Computed effects of binder replacements against the secreted protein Hcp

The target was the secreted protein Hcp from Enterobacterales, and the binder was a 69-residue minibinder.
Target sequence: MAIPGYMLLTDDAGNNIKGSVKVKDRENQIEVLGLYHNVSYNSDLHNGRALSKRQHRPFLIEKEIDASSVFLYKALSTGGTFRKATIDLYRINDAGQEEIYFTITLEAVKVVTVFSLMHDVKEAYHEKQGHLELVLLRYEKITWHYRDGNVIHTDDWDYRLGA
Starting binder sequence: GRITKEELQALAQEVKRKVERGMSLEAAYAWRERVARLGEKSERQEDEEAEDWHFVYETAIQIFIERNQ

Predicted complex (target, then binder):
């Protein structure tokens, strides 16, 4: 049984974008059902020579429609930038409590794409599928923080340097 | 040559339709592979916009697969 991620999204003025999460101590955050991200070196040659440019792909968030959706569409249509997106991942600790074990922070965030999906009623599956949004984000800086042992790395990358 | 804007839009509609209406897992795996190959081509062509869209499409299909296994 997976614990969702929780995203705190901050506009350019430093104000939090209100999501629909009602969980105590995470109120008004944005529930993240999945995240998909890849960072790699571009290596095209058989001789093992890596290209010098590291490649950050955009950050993809899976979420359901909630209060934040309109703000994301607004940012997409106006070219707006969010100051920061902080995504906390949780695990169950030895005391049986939920605790943050990994945090991803994106800075200078632009919404590139919102791809919405609304499933037809599927009686054969006995499951309701919600109204999903796949939200593609670009960023200039990313920080990965593994809380146990305080292991932190920041990578400063300008997405505009791509083709 | 490069995938056109019209072809990207047509692909978006087709992916959306198949995921929303459903498909066999066999078809979903084949579809994911096709979209992934298109994404790789866009990457080699340094077509950032097409690469981004193919990533979104591939992920949508993957979510369908995971929910229907």
């Amino acid at each position: 049984m997976a614990i969702p991620g929780y995203m705190l999204l901050t506009d350019d003025a430093g104000n939090n974008i209100k999501g629909s999460v009602k969980v105590k101590d995470r109120e008004n955050q944005i529930e993240v059902l999945g995240l998909y991200h890849n960072v790699s070196y571009n290596s095209d040659l058989h001789n093992g020579r890596a290209l010098s440019k590291r490649q950050h792909r955009p950050f993809l968030i899976e979420k359901e429609i909630d209060a934040s959706s309109v703000f994301l569409y607004k940012a997409l249509s106006t070219g707006g930038t969010f100051r920061k997106a902080t995504i906390d991942l949780y695990r169950i600790n030895d005391a049986g409590q939920e605790e943050i074990y990994f945090t991803i922070t994106l800075e200078a965030v632009k919404v590139v794409t919102v791809f919405s999906l609304m499933h037809d009623v599927k009686e054969a599956y006995h499951e309701k599928q919600g109204h999903l949004e796949l939200v593609l984000l670009r960023y200039e800086k990313i920080t990965w923080h593994y809380r146990d042992g305080n292991v932190i790395h920041t990578d400063d990358w300008d997405y505009r340097l791509g083709a | 040559g490069r995938i056109t804007k019209e072809e990207l839009q047509a692909l978006a509609q087709e992916v959306k339709r198949k995921v929303e209406r459903g498909m066999s897992l066999e078809a979903a795996y084949a579809w994911r592979e096709r979209v992934a190959r298109l994404g790789e081509k866009s990457e080699r062509q340094e077509d950032e916009e097409a690469e981004d869209w193919h990533f979104v499409y591939e992920t949508a299909i993957q979510i369908f697969i995971e929910r229907n296994q």
Every structure and every change in binding reported here was computed; none was measured in an experiment.

Design 1 carried two replacements in the starting binder, which served as the first baseline: G22->P and F64->Y. G22, in a loop, made only slight contact with target K122, and F64, in helix 3, had no steady target contact. With G22->P and F64->Y in place, binding was predicted to fall, and the baseline was kept. Neither new residue gained a steady contact. Nearby, binder V15 and K16 now packed against target F115, while K16 lost L117 and I63 lost Y36. These mixed shifts do not clearly explain the result.

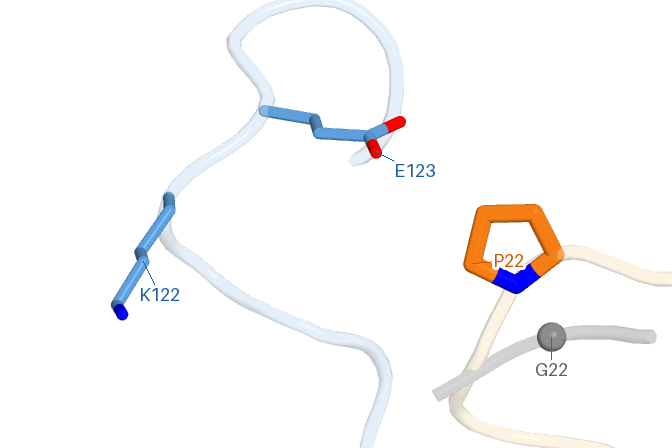
Close-up of G22->P near target K122 and E123, with the old side chain in gray, the new one in orange and the target's residues in blue. Throughout, dashed lines are the polar contacts of just the one model drawn; the text follows the consensus of the predictions, so the two can differ.

Design 2 combined E20->S, D52->V and R67->F. In helix 1, E20 hydrogen-bonded through its side chain to the backbone of target M118, packed on M118 and shared a backbone-backbone hydrogen bond with D120. In helix 3, D52 paired with target R138 and packed on P58 and L136, while R67 paired with E62 and packed on L132. When introduced into this binder, the three replacements were predicted to impair binding severely, so the baseline stood. The variant could not be placed reliably on the target, so its contacts are unknown. A likely factor is the loss of charge at 52 and 67, which leaves R138 and E62 without their partners.

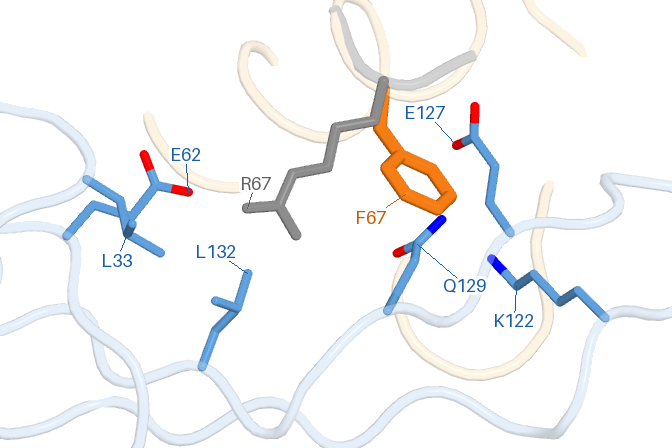
Close-up of R67->F, laid onto the earlier design's pose, with target L33, E62, K122, E127, Q129 and L132.

Design 3 brought together E20->A, F55->L and E66->H. E20 held M118 and D120 as before. F55, in helix 3, packed on target Y36, L60 and L136, and E66, in the same helix, only grazed Y36. The variant was predicted to lose a great deal of affinity and was not carried forward. No dependable bound structure emerged. Alanine has no polar side-chain group to replace the hydrogen bond made by E20, which probably contributed, though the three changes were not separated.

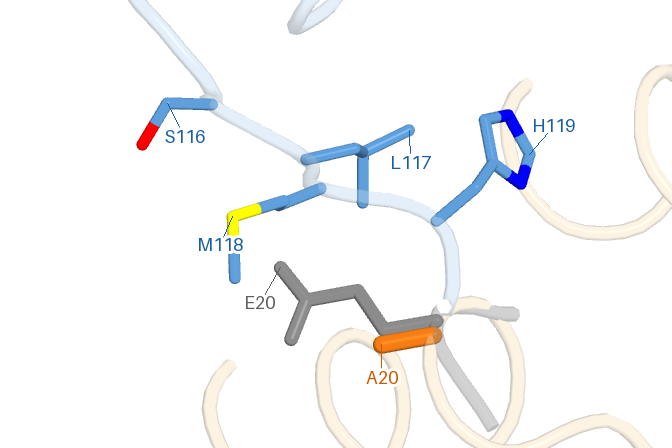
Close-up of E20->A with target S116, L117, M118 and H119.

Design 4 joined E20->L, E48->D and E66->G. E20 again supplied the contacts to M118 and D120, E48 in helix 3 formed a salt bridge with target R138, and E66 touched Y36 lightly. In this mutant, target binding was predicted to be greatly diminished, leaving the baseline as it was. The computed pose was too uncertain to read contacts from. Leucine is larger than alanine but equally unable to hydrogen-bond through its side chain, so added bulk at 20 probably does not make up for the lost polar group.

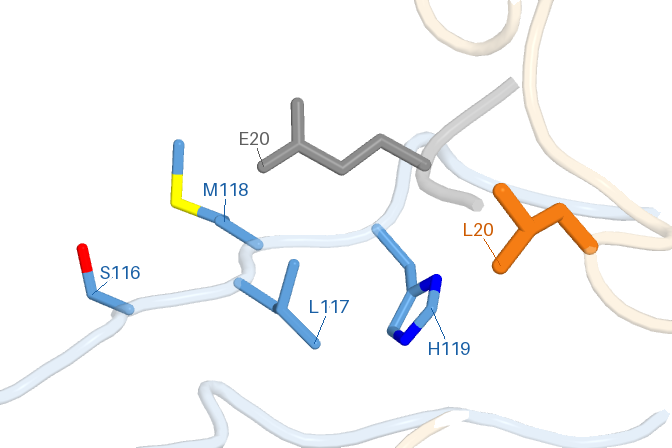
Close-up of E20->L, laid onto the earlier design's pose, with target S116, L117, M118 and H119.

Design 5 paired K16->A with E46->F. K16, in helix 1, hydrogen-bonded through its side chain to the backbone of target S116 and packed on L117, whereas E46, in a loop, had no steady target contact. The K16->A and E46->F changes together were predicted to hurt binding badly, and the baseline did not move. The variant's position on the target could not be trusted. Alanine offers neither the length nor the polar group of lysine, a plausible reason for the loss, although an effect of the new phenylalanine cannot be excluded.

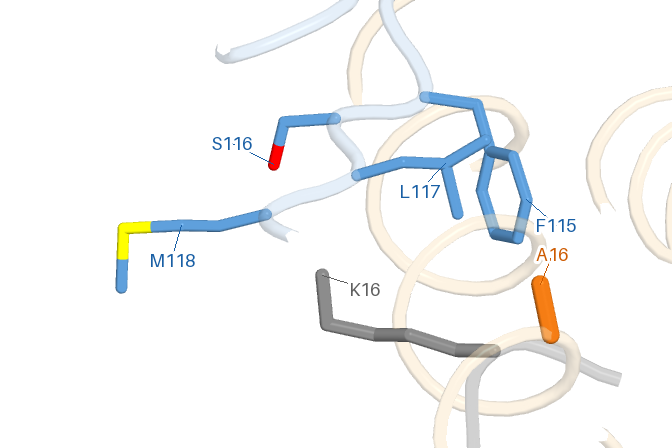
Close-up of K16->A, laid onto the earlier design's pose, with target F115, S116, L117 and M118.

Design 6 held D52->E and T59->S, both in helix 3. D52 paired with target R138 and packed on P58 and L136; T59 packed on Y36 and L60. The interaction made by this variant was predicted to be far weaker than the baseline's, and it was set aside. No reliable contacts were available. Because glutamate keeps the negative charge, charge alone does not account for the drop; its extra length may matter, but the smaller serine was present too.

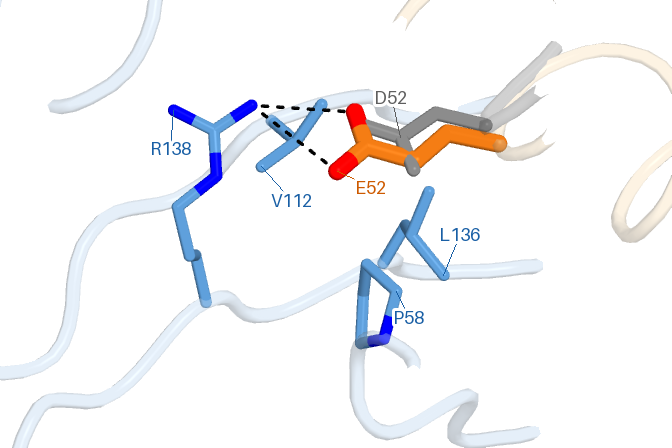
Close-up of D52->E with target P58, V112, L136 and R138.

Design 7 contained E20->M and T59->F. E20 bonded to and packed on M118 and joined D120 through the backbone, while T59 packed on target Y36 and L60. With E20->M and T59->F in place, predicted binding fell steeply, and the baseline was retained. The model did not settle on a credible arrangement. Methionine is close to glutamate in size but uncharged, which suggests that filling the space at 20 is not enough; the much bulkier residue at 59 may also have interfered.

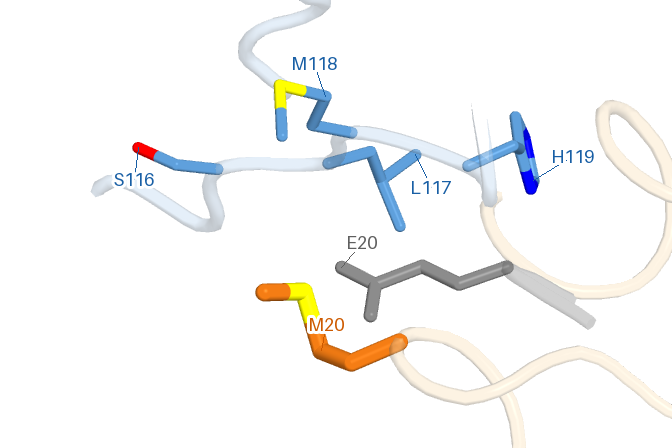
Close-up of E20->M with target S116, L117, M118 and H119.

Design 8 consisted of Y57->L and F64->Y, both in helix 3. Y57 packed on target F115, and F64 had no steady target contact. When introduced into this binder, the pair was predicted to improve binding to the target, and design 8 became the new baseline. L57 still packed on F115, now joined there by K16 and W53, while Y64 remained without a steady contact. Leucine is nonpolar and smaller than tyrosine, which may have let more of the binder gather around F115. F64->Y had also been part of design 1, which did worse, so its own effect is unresolved.

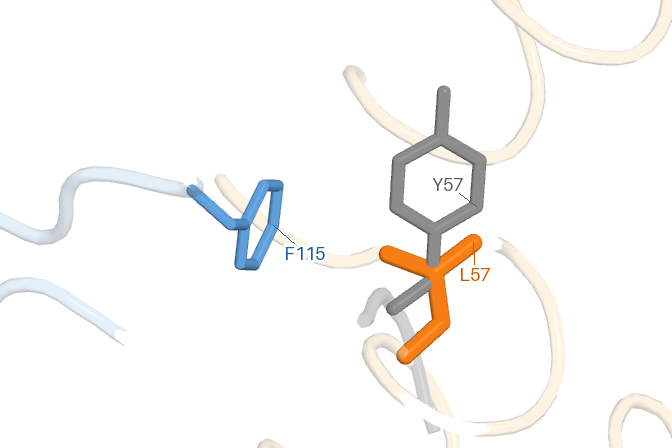
Close-up of Y57->L with target F115.

Design 9 added G22->P, S42->A and E58->Y to that baseline. None of the old residues, in a loop, helix 2 and helix 3 respectively, had a steady target contact. The variant was predicted to gain affinity, and it replaced design 8 as the baseline. P22 made only a faint contact with target D120, and A42 and Y58 made none that lasted. The contacts therefore do not explain the gain. G22->P had appeared in design 1 with the opposite outcome, so its effect seems to depend on its companions.

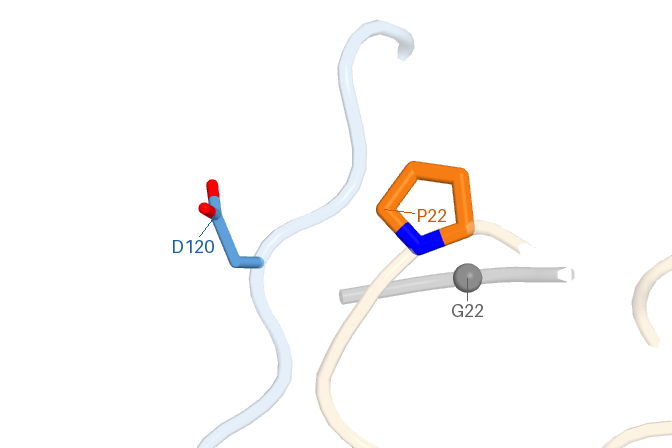
Close-up of G22->P with target D120.

Design 10 placed K16->Y beside E20->A in helix 1. In the new baseline, K16 packed on target F115 and L117 and bonded to the S116 backbone; E20 packed on L117 and M118, bonded to the M118 backbone and shared a backbone-backbone bond with D120. In this mutant, predicted target binding was greatly diminished, and design 9 remained the baseline. Y16 packed on F115 and S116 but lost the hydrogen bond, and A20 kept only the backbone link to D120. The loss of both side-chain hydrogen bonds is a probable cause, even though A60 gained L117 and R67 gained L132.

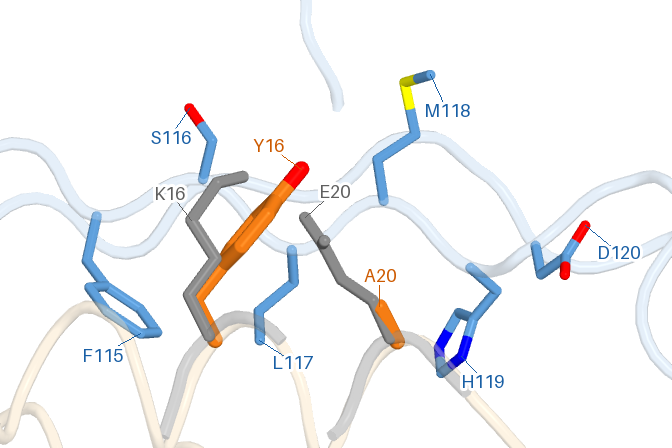
Close-up of E20->A and K16->Y with target F115, S116, L117, M118, H119 and D120.

Design 11 united E20->D, D52->E and R67->V. E20 held L117, M118 and D120; D52 packed on L136 and paired with R138; R67 paired with E62. The combined change was predicted to hurt binding strongly, so the baseline was unchanged. D20 kept its bond to the M118 backbone and its packing there, but lost L117 and the backbone link to D120. E52 kept both old contacts and added P58. V67 touched nothing steadily, K16 gained a hydrogen bond to S116, and V19 lost L117. Uncharged valine cannot pair with E62, which likely accounts for part of the loss.

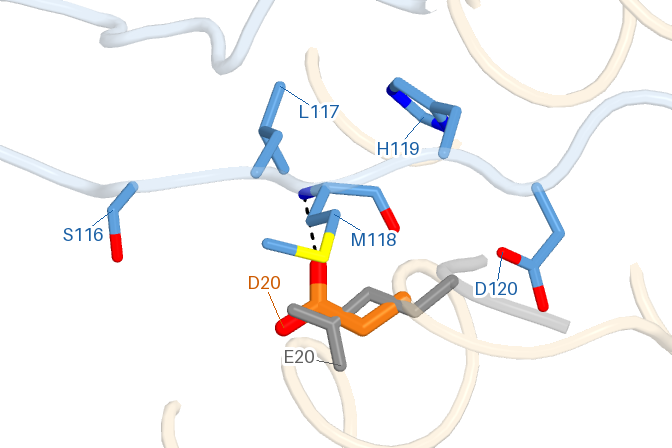
Close-up of E20->D with target S116, L117, M118, H119 and D120.

Design 12 included V19->K, E48->L and E51->W. V19, in helix 1, packed on target L117 and hydrogen-bonded through its backbone to H119; E48, in helix 3, packed on and paired with R138; E51, also in helix 3, had no steady contact. The interaction made by this variant was predicted to be much weaker than the baseline's, and it was dropped. K19 only brushed D120, and L48 made faint contact with R138 and A163. W51 packed on R57 and P58, E43 paired with R57, and A60 reached L117, but K16 lost its bond to S116 and E20 lost L117 and its bond to M118. Leucine cannot pair with R138, so the new contacts probably did not offset what was lost.

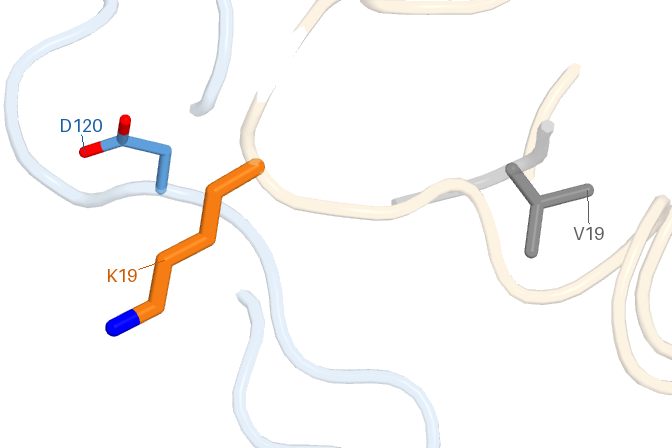
Close-up of V19->K, with the old binder laid onto the new pose, and target D120.

Design 13 merged E20->I, D52->Y and F55->V. E20 and D52 had their baseline contacts, and F55 packed on target Y36, H37, P58, L60 and L136. With these replacements in place, binding was predicted to fall sharply, and the baseline held. No pose was firm enough to interpret. Valine is much smaller than phenylalanine and would probably fill less of the space among those target residues, though the other two changes also removed charges.

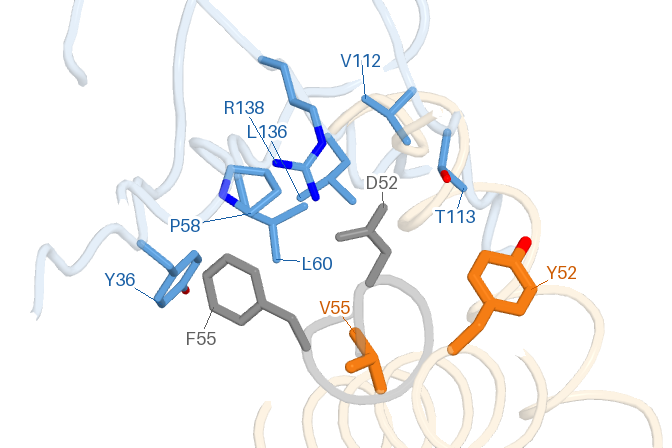
Close-up of F55->V and D52->Y, laid onto the earlier design's pose, with target Y36, P58, L60, V112, T113, L136 and R138.

Design 14 coupled I63->M and R67->V in helix 3. I63 packed on target Y36 and E62, and R67 paired with E62. When introduced into this binder, the two replacements were predicted to impair binding, and the baseline stayed in place. M63 kept E62 and gained L134 but lost Y36, while V67 merely skimmed Q129. The missing salt bridge to E62 is the likelier cause, since M63 exchanged one contact for another.

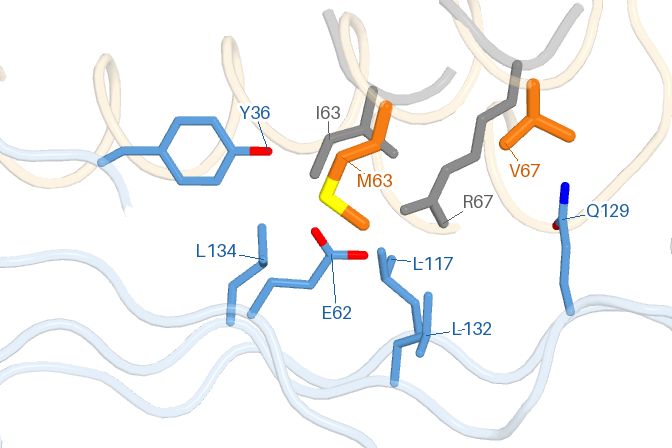
Close-up of I63->M and R67->V with target Y36, E62, L117, Q129, L132 and L134.

Design 15 grouped V19->E, D52->E and R67->A. V19 packed on L117 and met H119 through its backbone, D52 served L136 and R138, and R67 paired with E62. The variant was predicted to lose affinity by a wide margin, and the baseline was kept. Its bound structure was not dependable. At 19, a charged side chain replaced a nonpolar one facing L117, a poor match that may have added to the loss of the R67 charge.

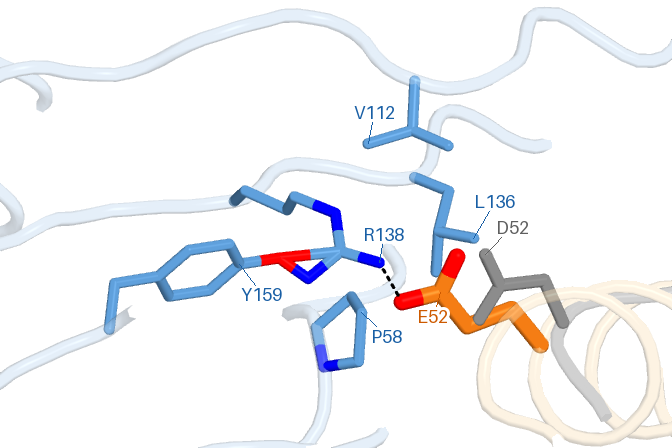
Close-up of D52->E with target P58, V112, L136, R138 and Y159.

Design 16 matched K16->V with R67->F. K16 packed on F115 and L117 and bonded to the S116 backbone; R67 paired with E62. In this mutant, target binding was predicted to be severely diminished, and the baseline was not replaced. Its contacts could not be resolved. Both new side chains are nonpolar, so neither could restore the hydrogen bond or the salt bridge, a likely reason for the fall.

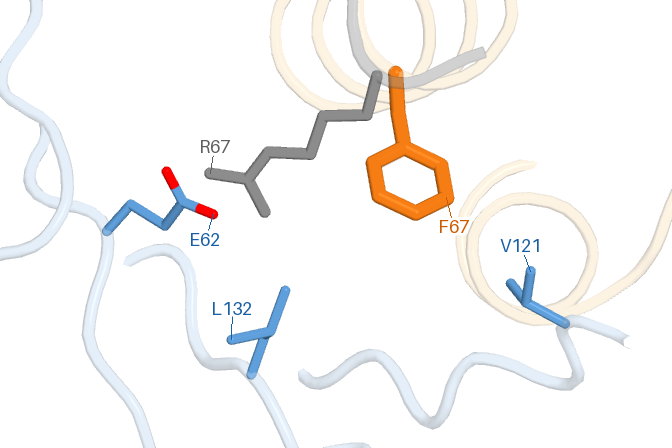
Close-up of R67->F, laid onto the earlier design's pose, with target E62, V121 and L132.

Design 17 featured E48->Y and F55->M in helix 3. E48 packed on and paired with R138, and F55 packed on Y36, H37, P58, L60 and L136. The change was predicted to hurt binding, and the baseline remained. Y48 made only light contact with Q55 and R138; M55 kept Y36 and L60 but lost H37, P58 and L136. Uncharged tyrosine could not replace the salt bridge, which probably contributed alongside the reduced packing at 55.

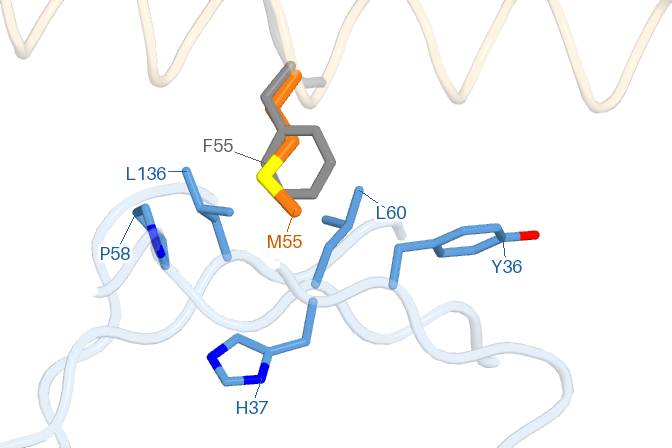
Close-up of F55->M with target Y36, H37, P58, L60 and L136.

Design 18 assembled E48->K, W53->Y and A60->R, all in helix 3. E48 paired with R138, W53 packed on target T113 and F115, and A60 packed on F115. The interaction made by this variant was predicted to lose much of the baseline's strength, and it was rejected. The model offered no secure placement. K48 would set a positive charge near the positive R138, a likely source of repulsion, while the large charged residue at 60 may also have disturbed the packing on F115.

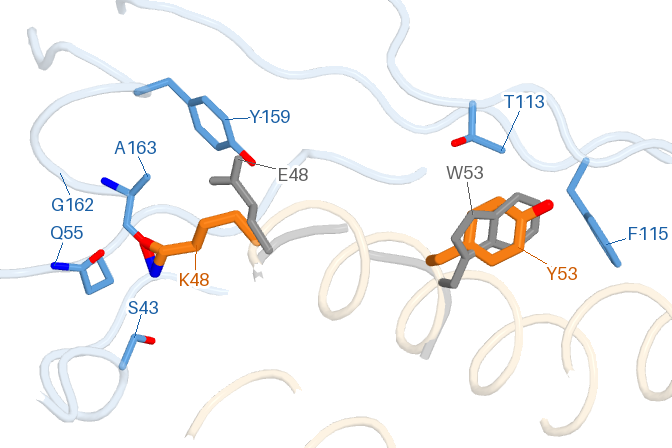
Close-up of E48->K and W53->Y with target S43, Q55, T113, F115, Y159, G162 and A163.

The best design overall was design 9, which carried G22->P, S42->A, Y57->L, E58->Y and F64->Y. Its binding was predicted to be far better than that of the starting binder, with a confidently modelled interface.
Final binder sequence: GRITKEELQALAQEVKRKVERPMSLEAAYAWRERVARLGEKAERQEDEEAEDWHFVLYTAIQIYIERNQ

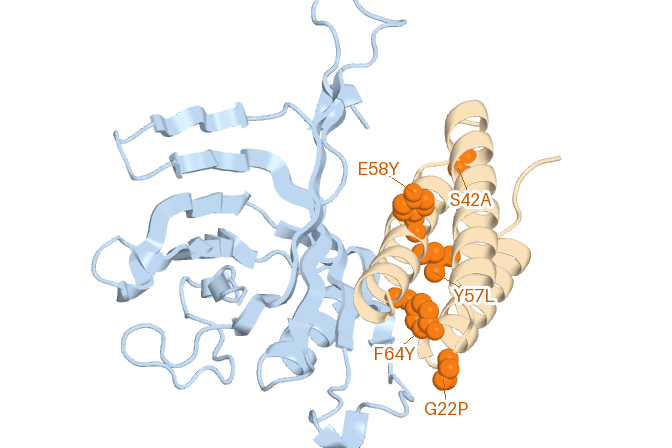
The whole final complex, with the target in pale blue, the binder in pale orange and the side chains that differ from the start shown as orange spheres.

Taken together, the predictions favor a binder that meets this target with a nonpolar center framed by charged and polar contacts. In helix 3, F55 covers Y36, H37, P58, L60 and L136, and the smaller leucine, valine and methionine all appeared in weaker designs. L57, W53, V56 and A60 gather around F115, where a compact nonpolar residue at 57 was part of a predicted gain. Around this center, acids at 48 and 52 pair with R138, and a positive residue at 67 pairs with E62. In helix 1, K16 and E20 reach the backbone of S116 and M118, while nonpolar V19 packs on L117.

The predictions advise against removing the charge at 48, 52 or 67, placing a charge at 19, or exchanging K16 or E20 for a nonpolar residue. Even the conservative E20->D and D52->E appeared only in weaker designs. These lessons remain tentative, because every design combined several replacements and no position was tested alone. The gains that accompanied changes at 22, 42, 58 and 64, which lack firm target contacts, remain unexplained.